An arginine on one helix of this anti-sigma factor antagonist from Chloroflexota sat in the middle of the binding site, with hydrophobic side chains beside it and polar loops farther out.

Target sequence: MAESIVNIEVEDLKRVELVKVNGRIDSSNAAEFDNVLKEVVGRKHNVVLEMSGVDYISSAGLRAMIALLRECKKHKGNVRLANPSERVVEVLALAGLDSLFDVYDSEAAAVGSF

Starting antibody Fv: VH: QVQLQESGPGLVKPSETLSLTCTVSGFSMDDYDVHWVRQAPGKGLEWLGVILDVEFPAYNTPFTSRLTISVDTSKNQFSLKLSSVTAADTAVYYCARVNHDALGHWGQGTLVTVSS VL: EIVLTQSPDFQSVTPKEKVTITCRASQMGGNYFHWYQQKPDQSPKLLIKHTSTLASGIPSRFSGSGSGTDFTLTINSLEAEDAATYYCQQQYAVRLTFGQGTKLEIK

Modelled complex:
Amino acid sequence: MAESIVNIEVEDLKRVELVKVNGRIDSSNAAEFDNVLKEVVGRKHNVVLEMSGVDYISSAGLRAMIALLRECKKHKGNVRLANPSERVVEVLALAGLDSLFDVYDSEAAAVGSF
Amino acid sequence: QVQLQESGPGLVKPSETLSLTCTVSGFSMDDYDVHWVRQAPGKGLEWLGVILDVEFPAYNTPFTSRLTISVDTSKNQFSLKLSSVTAADTAVYYCARVNHDALGHWGQGTLVTVSS
Amino acid sequence: EIVLTQSPDFQSVTPKEKVTITCRASQMGGNYFHWYQQKPDQSPKLLIKHTSTLASGIPSRFSGSGSGTDFTLTINSLEAEDAATYYCQQQYAVRLTFGQGTKLEIK
């Protein structure tokens, strides 16, 4: 089985958890992605996903994002997306998820929205 | 080990609702997507939809107004309802689980005939 | 909307021959392509995933290749048990699309 490479960096800011994701999220690494998001939401409930480096996200990755959003909303927080590519935005739309996530054209704008 | 089995009525009258269940075992429903696929007699495979979350089904475009896919984790079941059926909905209906982005495990299929 | 067109629709083949089935997508994309085998009165069986990776238990006479919009399934020395219908399938996000199928029969 060929495996995809993903890099996930987390910054624990004053009011926000900033998660920077690079690469391709598919079935080979979706569990790693989900585990990182679960740790992040255990610390704070305002999360920015910086996605400029994401070139694809599978249904398993989308399930992880839905779970994150639900946990954040449960605690009166939210999830914001920074710099998703047109392809990622299309992927969200095809899954019926495009209205759930507010999209920002910079990391600073997304962080500032909290 | 991994098993999927479709069940439901073999015969449905036109204009009524077709209802099927897919009972699963050998895996956690939280970890894997299960898709519904059908095949009319002598025809090819047609994707119907998938459910990512209780609130987030995704359906093939021709079916968006008639199809409901749902999940009940307490019963290890996925369900499909297709309303307002016609003879064109006569098919073998399959549920199938994703393995590494492909449909690696399939149920045996159940034939549903739409006829008066 | 992406359409997958297989070629040929049908082929009558002699055992031991090399068989090539093609699948063309109507649009380019970073999509996964898979191949399935279906024998009469059976469920489809995953044959090749991610263009070229054999599924578990599939004989090495099967291979897959391709990129962009053009994909190929090859059976390198056809056996009688390979008489079946073959489907390509593309995945884009949560959506699946199947080709129309290619039926192989043994002469």

All structures and outcomes here were computed, and no affinity was measured. H: and L: mark the binder's heavy and light chains, numbered sequentially rather than by an antibody scheme. Unprefixed residues belong to the target.

That arginine, Arg63, formed a salt bridge with H:Asp33 in the starting design, which served as the first lead. CDR-H2 covered Ile66 and paired with Arg70, while CDR-L3 lay along the helix carrying Glu90 and Leu94.

## Trial 1: Around the polar loop

What H:p.Asp101Asn/L:p.Tyr32Met/L:p.His50Val did, basically, was reduce predicted binding sharply. H:Asp101 had hydrogen-bonded to Ser27 and L:Tyr32 to Asp26, while L:His50 had grazed Met1. Methionine cannot replace a tyrosine hydroxyl, but with no reliable model of the complex, the cause stayed open.

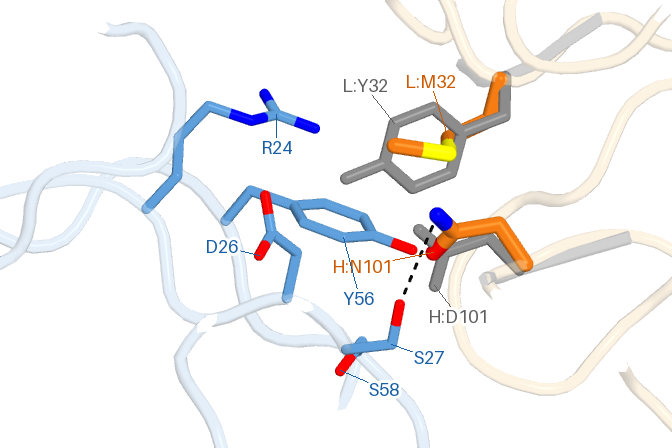
L:p.Tyr32Met/H:p.Asp101Asn near Asp26, Ser27 and Tyr56, with old side chains gray, new ones orange and target residues blue. Only one of the repeated predictions is pictured each time, with dashes for its possible hydrogen bonds; the discussion ignores those that don't recur across predictions.

## Trial 2: CDR-H2 and CDR-L1

With H:p.Phe56Tyr/L:p.Gly29Val present, the binder's modelled hold loosened. H:Phe56 had nestled against Ile66, Leu97 and Leu100, and L:Gly29 had just reached Arg87. The variant could not be placed confidently. A hydroxyl in a greasy patch or the loss of glycine's flexibility could each have hurt.

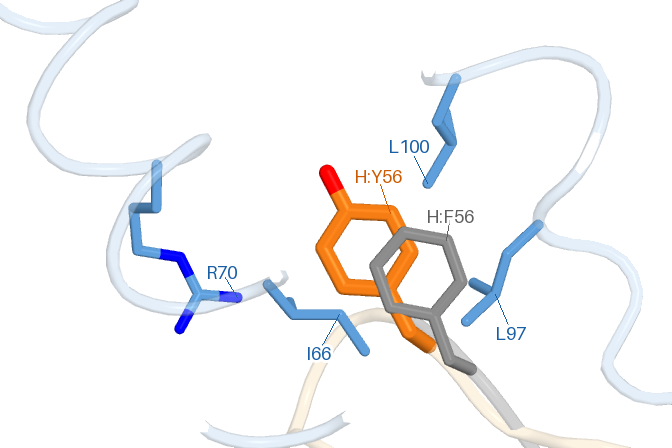
H:p.Phe56Tyr beside Ile66, Leu97 and Leu100.

## Trial 3: CDR-H2 and CDR-H3

Summary for H:p.Phe56Tyr/H:p.Asp101His: a large predicted setback. The same added hydroxyl now came with replacement of the aspartate that had bonded to Ser27. No dependable pose emerged to show which mattered more.

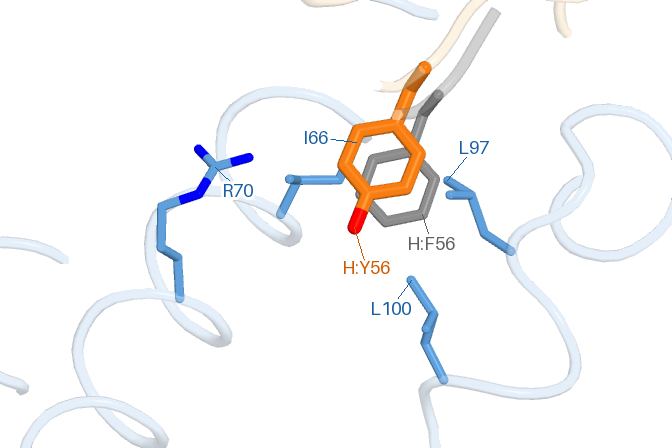
H:p.Phe56Tyr with Ile66, Arg70, Leu97 and Leu100.

## Trial 4: Facing the helices

Carrying H:p.Leu52Thr/L:p.Tyr92Asp/L:p.Val94Ile, the binder was badly impaired in predicted binding against the current lead. H:Leu52 had rested on Ser59, Leu62, Arg63 and Ile66, L:Tyr92 on Glu90 and Leu94, and L:Val94 on Ser59 and Ala95. The new geometry was uncertain, though lost hydrophobic surface and an acid near Glu90 were plausible costs.

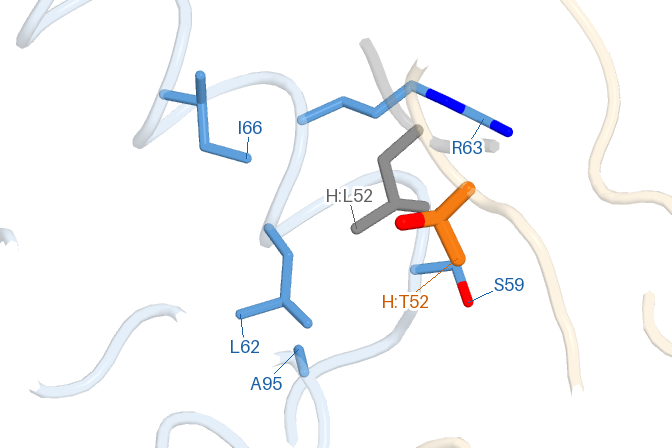
H:p.Leu52Thr among Ser59, Leu62, Arg63 and Ile66.

## Trial 5: CDR-H3 and CDR-L1

When H:p.Val98Asp/L:p.Asn31Leu was made, computed binding went up. Neither original residue had touched the target consistently. Now H:Asp98 brushed Ser59 and L:Leu31 leaned on Arg24 and Asp26. Elsewhere, H:Asp53 gained a salt bridge to Arg63, while hydrogen bonds from H:Asp33 to Ser59 and H:Asp101 to Ser27 disappeared. Neither swap could be credited alone, and both went into the current lead.

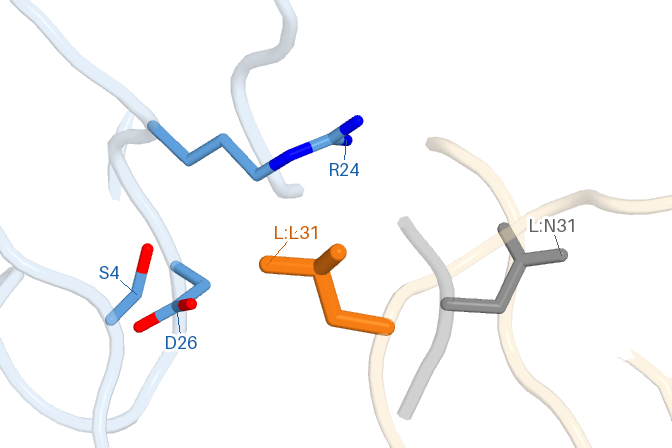
L:p.Asn31Leu near Arg24 and Asp26, with the old binder overlaid on the new pose.

## Trial 6: Light position 31

Relative to the current lead, L:p.Leu31Ser made a better predicted binder. Serine gave up leucine's packing and only skimmed Arg24 and Tyr56, but the neighboring L:Gly30 backbone gained a hydrogen bond to Arg24. In this version of the loop, a smaller side chain may have let the backbone approach. L:Ser31 was carried forward with H:Asp98.

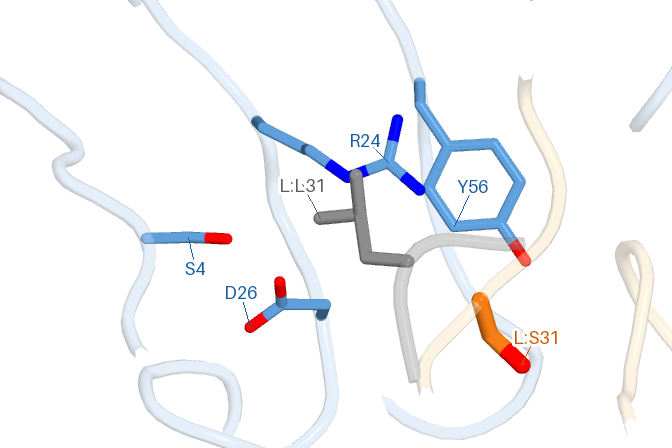
L:p.Leu31Ser near Arg24, Asp26 and Tyr56.

## Trial 7: Aspartate, asparagine and proline

What H:p.Ala102Asp/L:p.Gly30Asn/L:p.Tyr32Pro did was reduce predicted binding. L:Tyr32 had packed against Met1 and Asp26 and hydrogen-bonded to Ser4, Asp26 and Ser28, whereas proline simply met Tyr56. L:Asn30 kept the backbone bond to Arg24, and heavy position 102 still made no lasting contact. New bonds from H:Asp101 to Ser27 and Ser59 apparently did not compensate.

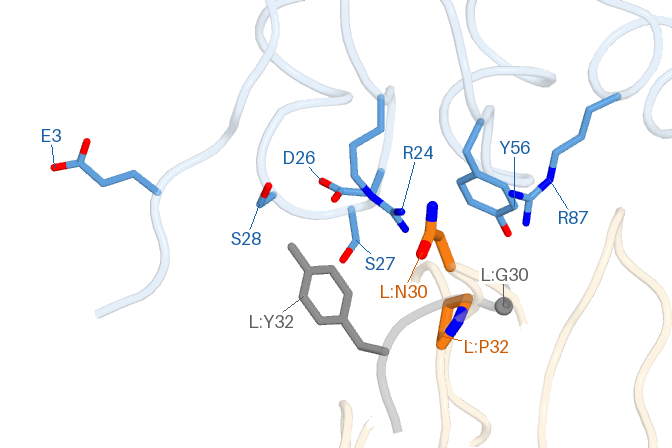
L:p.Tyr32Pro/L:p.Gly30Asn near Arg24, Asp26, Ser28 and Tyr56.

## Trial 8: Two rings and a charge

With H:p.Phe56Leu/H:p.Asp101Arg/L:p.Tyr32Phe in place, the modelled grip loosened greatly. The binder sat differently, with H:Leu56 against Leu69, Arg70 and Lys73 instead of the Ile66 patch. H:Arg101 lay against Arg63, a likely repulsion, and L:Phe32 kept none of tyrosine's contacts.

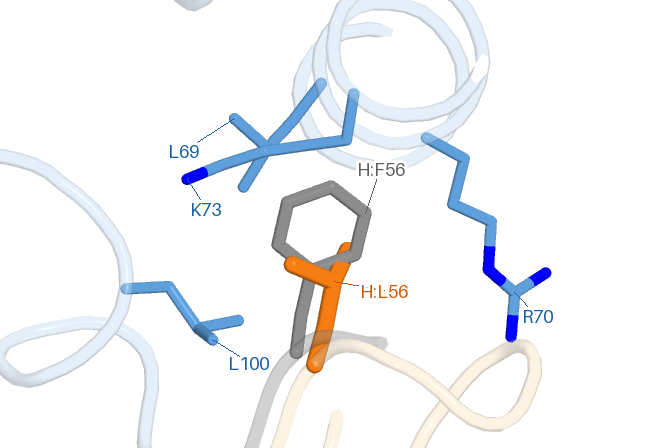
H:p.Phe56Leu with Leu69, Arg70 and Lys73, the old binder overlaid on the new pose.

## Trial 9: Charges in CDR-H1 and CDR-L1

Summary for H:p.Asp31Arg/H:p.Asp33Glu/L:p.Tyr32Arg: a major computed setback. Both aspartates had engaged Arg63, H:Asp31 through its backbone. In the altered pose, H:Arg31 paired with Asp26 and H:Glu33 with Arg87, while L:Arg32 came near Arg87's like charge. Added positive charge probably suited this arginine-rich face poorly.

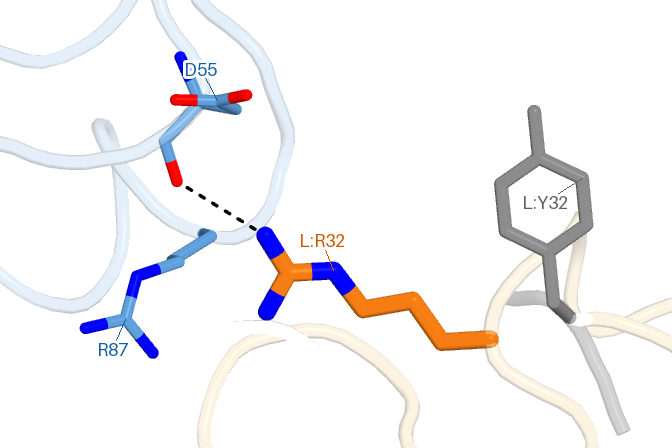
L:p.Tyr32Arg near Asp55 and Arg87, with the old binder overlaid on the new pose.

## Trial 10: Small hydroxyl side chains

Carrying L:p.Gly30Ser/L:p.Tyr92Thr, the binder was predicted to fall far behind the current lead. L:Gly30 had bonded to Arg24, and L:Tyr92 had spanned Tyr56, Glu90, Val91 and Leu94, hydrogen-bonding to Glu90. Threonine seemed too short for that job, though no trustworthy pose was available to check.

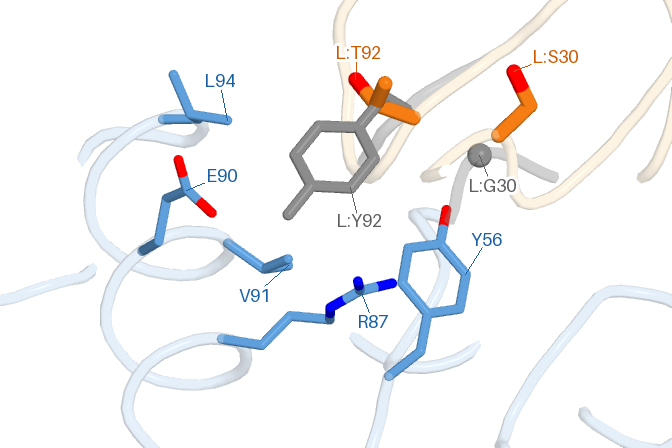
L:p.Tyr92Thr/L:p.Gly30Ser near Tyr56, Glu90 and Leu94, with the variant overlaid on the earlier pose.

## Trial 11: Light position 30

When L:p.Gly30Asn was made alone, predicted binding went down. Asparagine kept the backbone bond to Arg24, added a side-chain bond to it, and packed against Tyr56 and Arg87. L:Tyr32 lost its bond to the Ser4 backbone, but overall the contacts did not explain the decline.

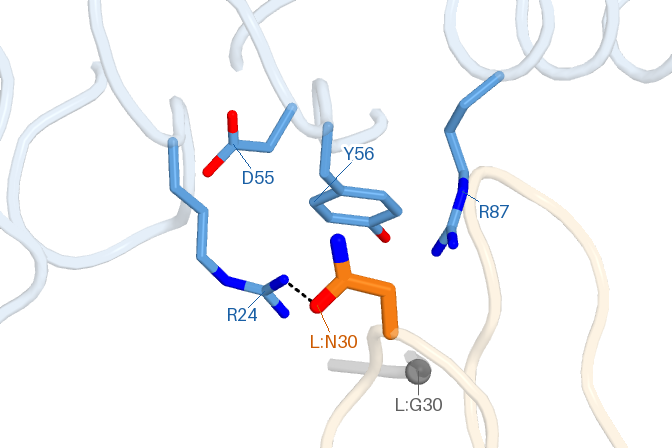
L:p.Gly30Asn among Arg24, Tyr56 and Arg87.

## Trial 12: Aspartate and proline

Relative to the current lead, H:p.Ala102Asp/L:p.Tyr32Pro made a much poorer predicted binder. Neither new residue held a steady contact, and L:His50 lost a hydrogen bond to Ser27. The drop exceeded that in trial 7, suggesting that L:Asn30, harmful alone, cushioned this pair.

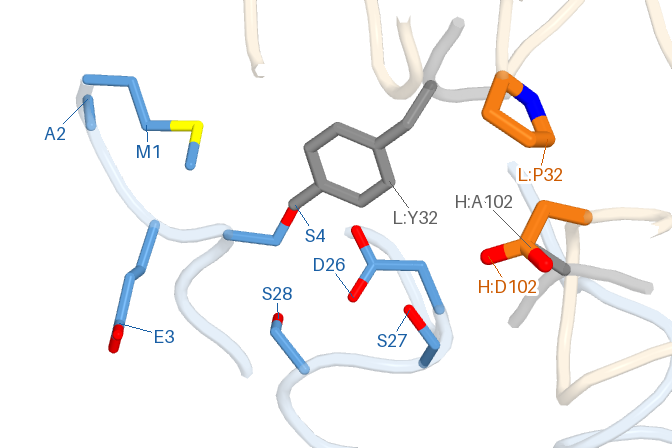
L:p.Tyr32Pro/H:p.Ala102Asp with Met1, Ser4, Asp26 and Ser27.

## Trial 13: Redistributing charge

What H:p.Asp101Ser/L:p.Gly30Asp/L:p.Arg95Leu did, basically, was leave predicted binding about where it was. H:Ser101 grazed Ser27 as aspartate had, and L:Leu95 touched Leu94 less than arginine had. L:Asp30 bonded to Ser27 instead of Arg24, close to the like charge of Asp26. Nearby hydrogen bonds reshuffled, so gains and losses may have cancelled. The swaps were not kept.

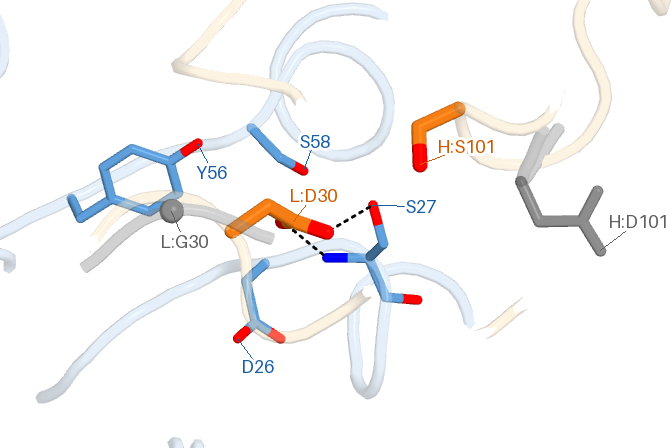
L:p.Gly30Asp/H:p.Asp101Ser near Asp26 and Ser27, with the old binder overlaid on the new pose.

## Trial 14: Light position 32

With only L:p.Tyr32Pro present, the computed hold loosened drastically. Tyrosine's hydrogen bonds to Ser4, Asp26 and Ser28 vanished along with its packing, and proline found no stable partner. In this loop context, the swap was enough to do severe damage without H:Asp102.

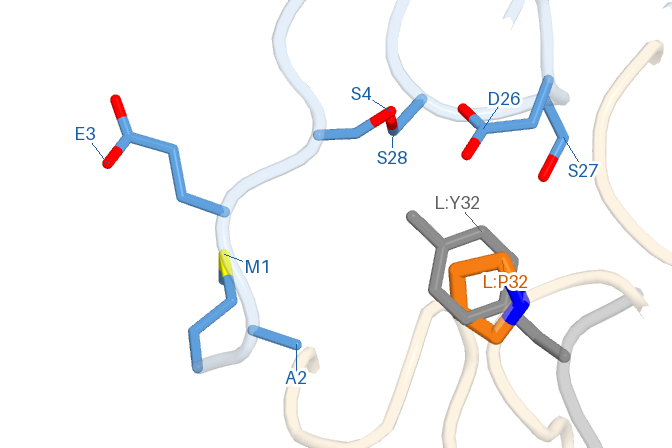
L:p.Tyr32Pro with Met1, Ser4, Asp26 and Ser28.

## Trial 15: Aromatics at polar positions

Summary for H:p.Asp30Trp/H:p.Asp53Trp/L:p.His50Phe: a severe predicted setback. H:Asp53 had bridged Arg63 and Arg70, the H:Asp30 backbone had bonded to Arg63, and L:His50 to Ser27. The variant found no convincing placement, so lost charge pairing and excess bulk were only likely explanations.

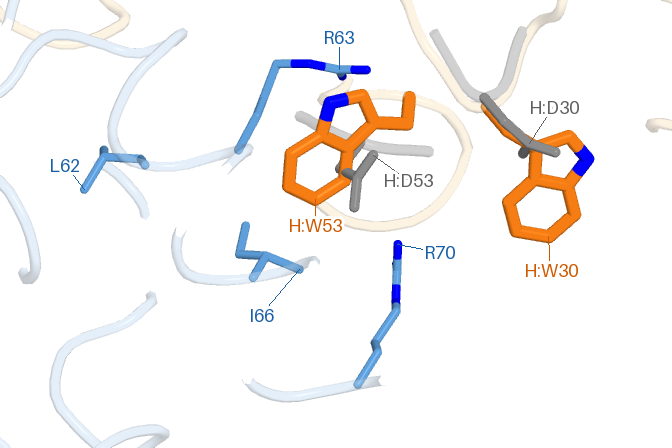
H:p.Asp53Trp/H:p.Asp30Trp near Arg63, Ile66 and Arg70, with the variant overlaid on the earlier pose.

## Trial 16: CDR-H1 and CDR-H2

Carrying H:p.Asp30Glu/H:p.Asp33Trp/H:p.Phe56Tyr, the binder was heavily impaired in modelled binding compared with the current lead. Both aspartates had contacted Arg63, and tryptophan could not supply H:Asp33's salt bridge. As in the earlier H:Tyr56 variants, the pose was unresolved, although none of them isolated that swap.

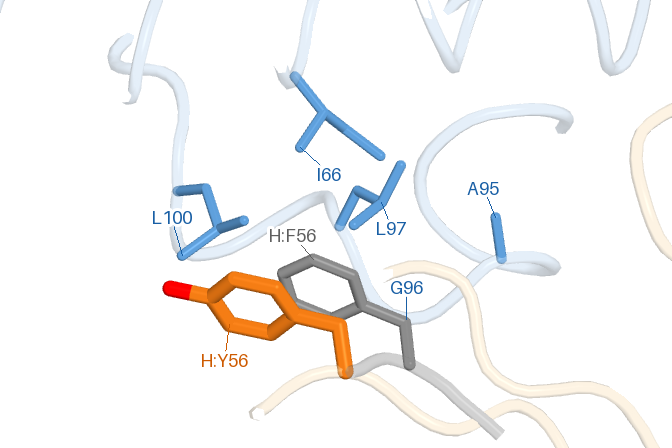
H:p.Phe56Tyr near Ile66, Ala95, Leu97 and Leu100.

## Trial 17: Light position 91

When L:p.Gln91His was made, expected binding went down steeply. This CDR-L3 glutamine had hydrogen-bonded to Ser59. A rigid imidazole may not have fitted where the flexible amide did, but the modelled complex was too uncertain to say.

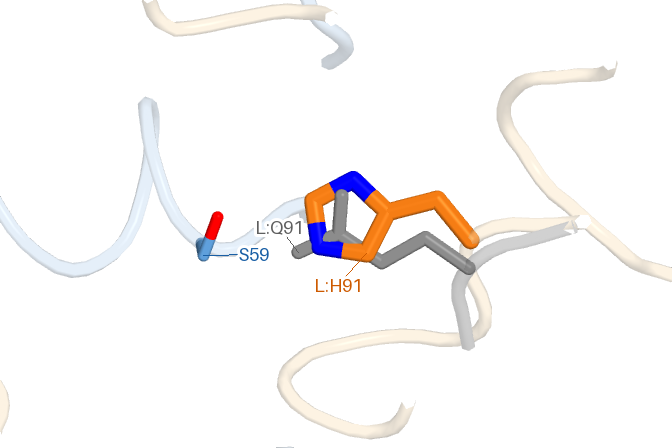
L:p.Gln91His beside Ser59, with the variant overlaid on the earlier pose.

## Trial 18: Neighbors in CDR-L1

Relative to the current lead, L:p.Gly30Asp/L:p.Ser31Leu/L:p.Tyr32Pro made a better predicted binder. L:Asp30 kept the backbone bond to Arg24 and added a salt bridge to it, while L:Leu31 and L:Pro32 both settled against Tyr56. Tyrosine's polar network went, as did the bond from L:Gln91 to Ser59, so losing that bond was unlikely to explain trial 17 fully.

Proline alone had hurt, and leucine had earlier trailed serine, so these swaps probably worked as a unit, reshaping the loop around Arg24 and Tyr56. All three were kept.

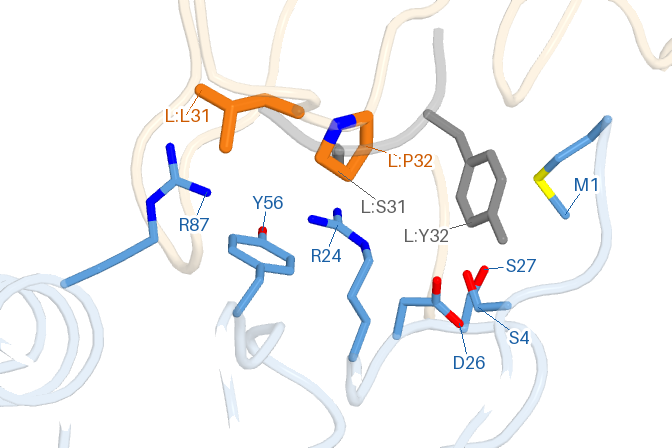
L:p.Tyr32Pro/L:p.Ser31Leu with Arg24, Asp26 and Tyr56.

## What this target wants

The best design came from trial 18 and ranked far above the start in predicted binding. It differed from the start by H:p.Val98Asp/L:p.Gly30Asp/L:p.Asn31Leu/L:p.Tyr32Pro.

Its sequence: VH: QVQLQESGPGLVKPSETLSLTCTVSGFSMDDYDVHWVRQAPGKGLEWLGVILDVEFPAYNTPFTSRLTISVDTSKNQFSLKLSSVTAADTAVYYCARDNHDALGHWGQGTLVTVSS VL: EIVLTQSPDFQSVTPKEKVTITCRASQMGDLPFHWYQQKPDQSPKLLIKHTSTLASGIPSRFSGSGSGTDFTLTINSLEAEDAATYYCQQQYAVRLTFGQGTKLEIK

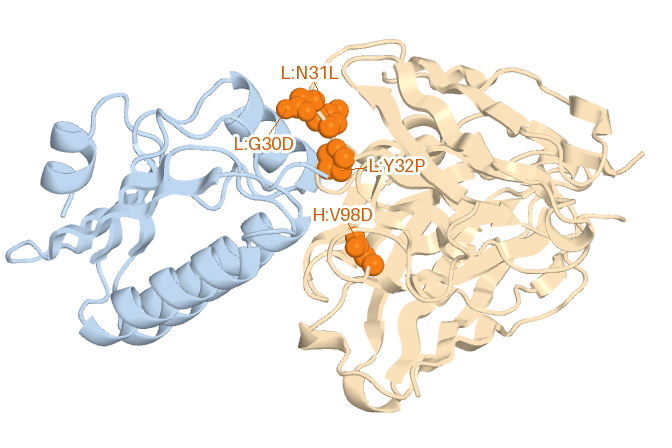
The whole final complex, with the target pale blue, the binder pale orange and side chains that differ from the start as orange spheres.

The predictions favored acids facing the target's arginines: H:Asp33 and H:Asp53 at Arg63, H:Asp53 and H:Glu55 at Arg70, and L:Asp30 at Arg24. They also favored keeping hydrophobic H:Leu52 and H:Phe56 around Ile66, the long aromatic L:Tyr92 across Glu90, Val91 and Leu94, and glutamine over histidine at light position 91. Much of that evidence came from combined swaps, so individual contributions remained uncertain.

In CDR-L1, the models supported either L:Tyr32 bonding to the polar loop beside a small L:Ser31 or, better, L:Asp30, L:Leu31 and L:Pro32 together against Arg24 and Tyr56. They disfavored that proline without its partners, as well as variants that added arginines, traded interface acids for bulky aromatics, or made the hydrophobic anchors smaller or more polar.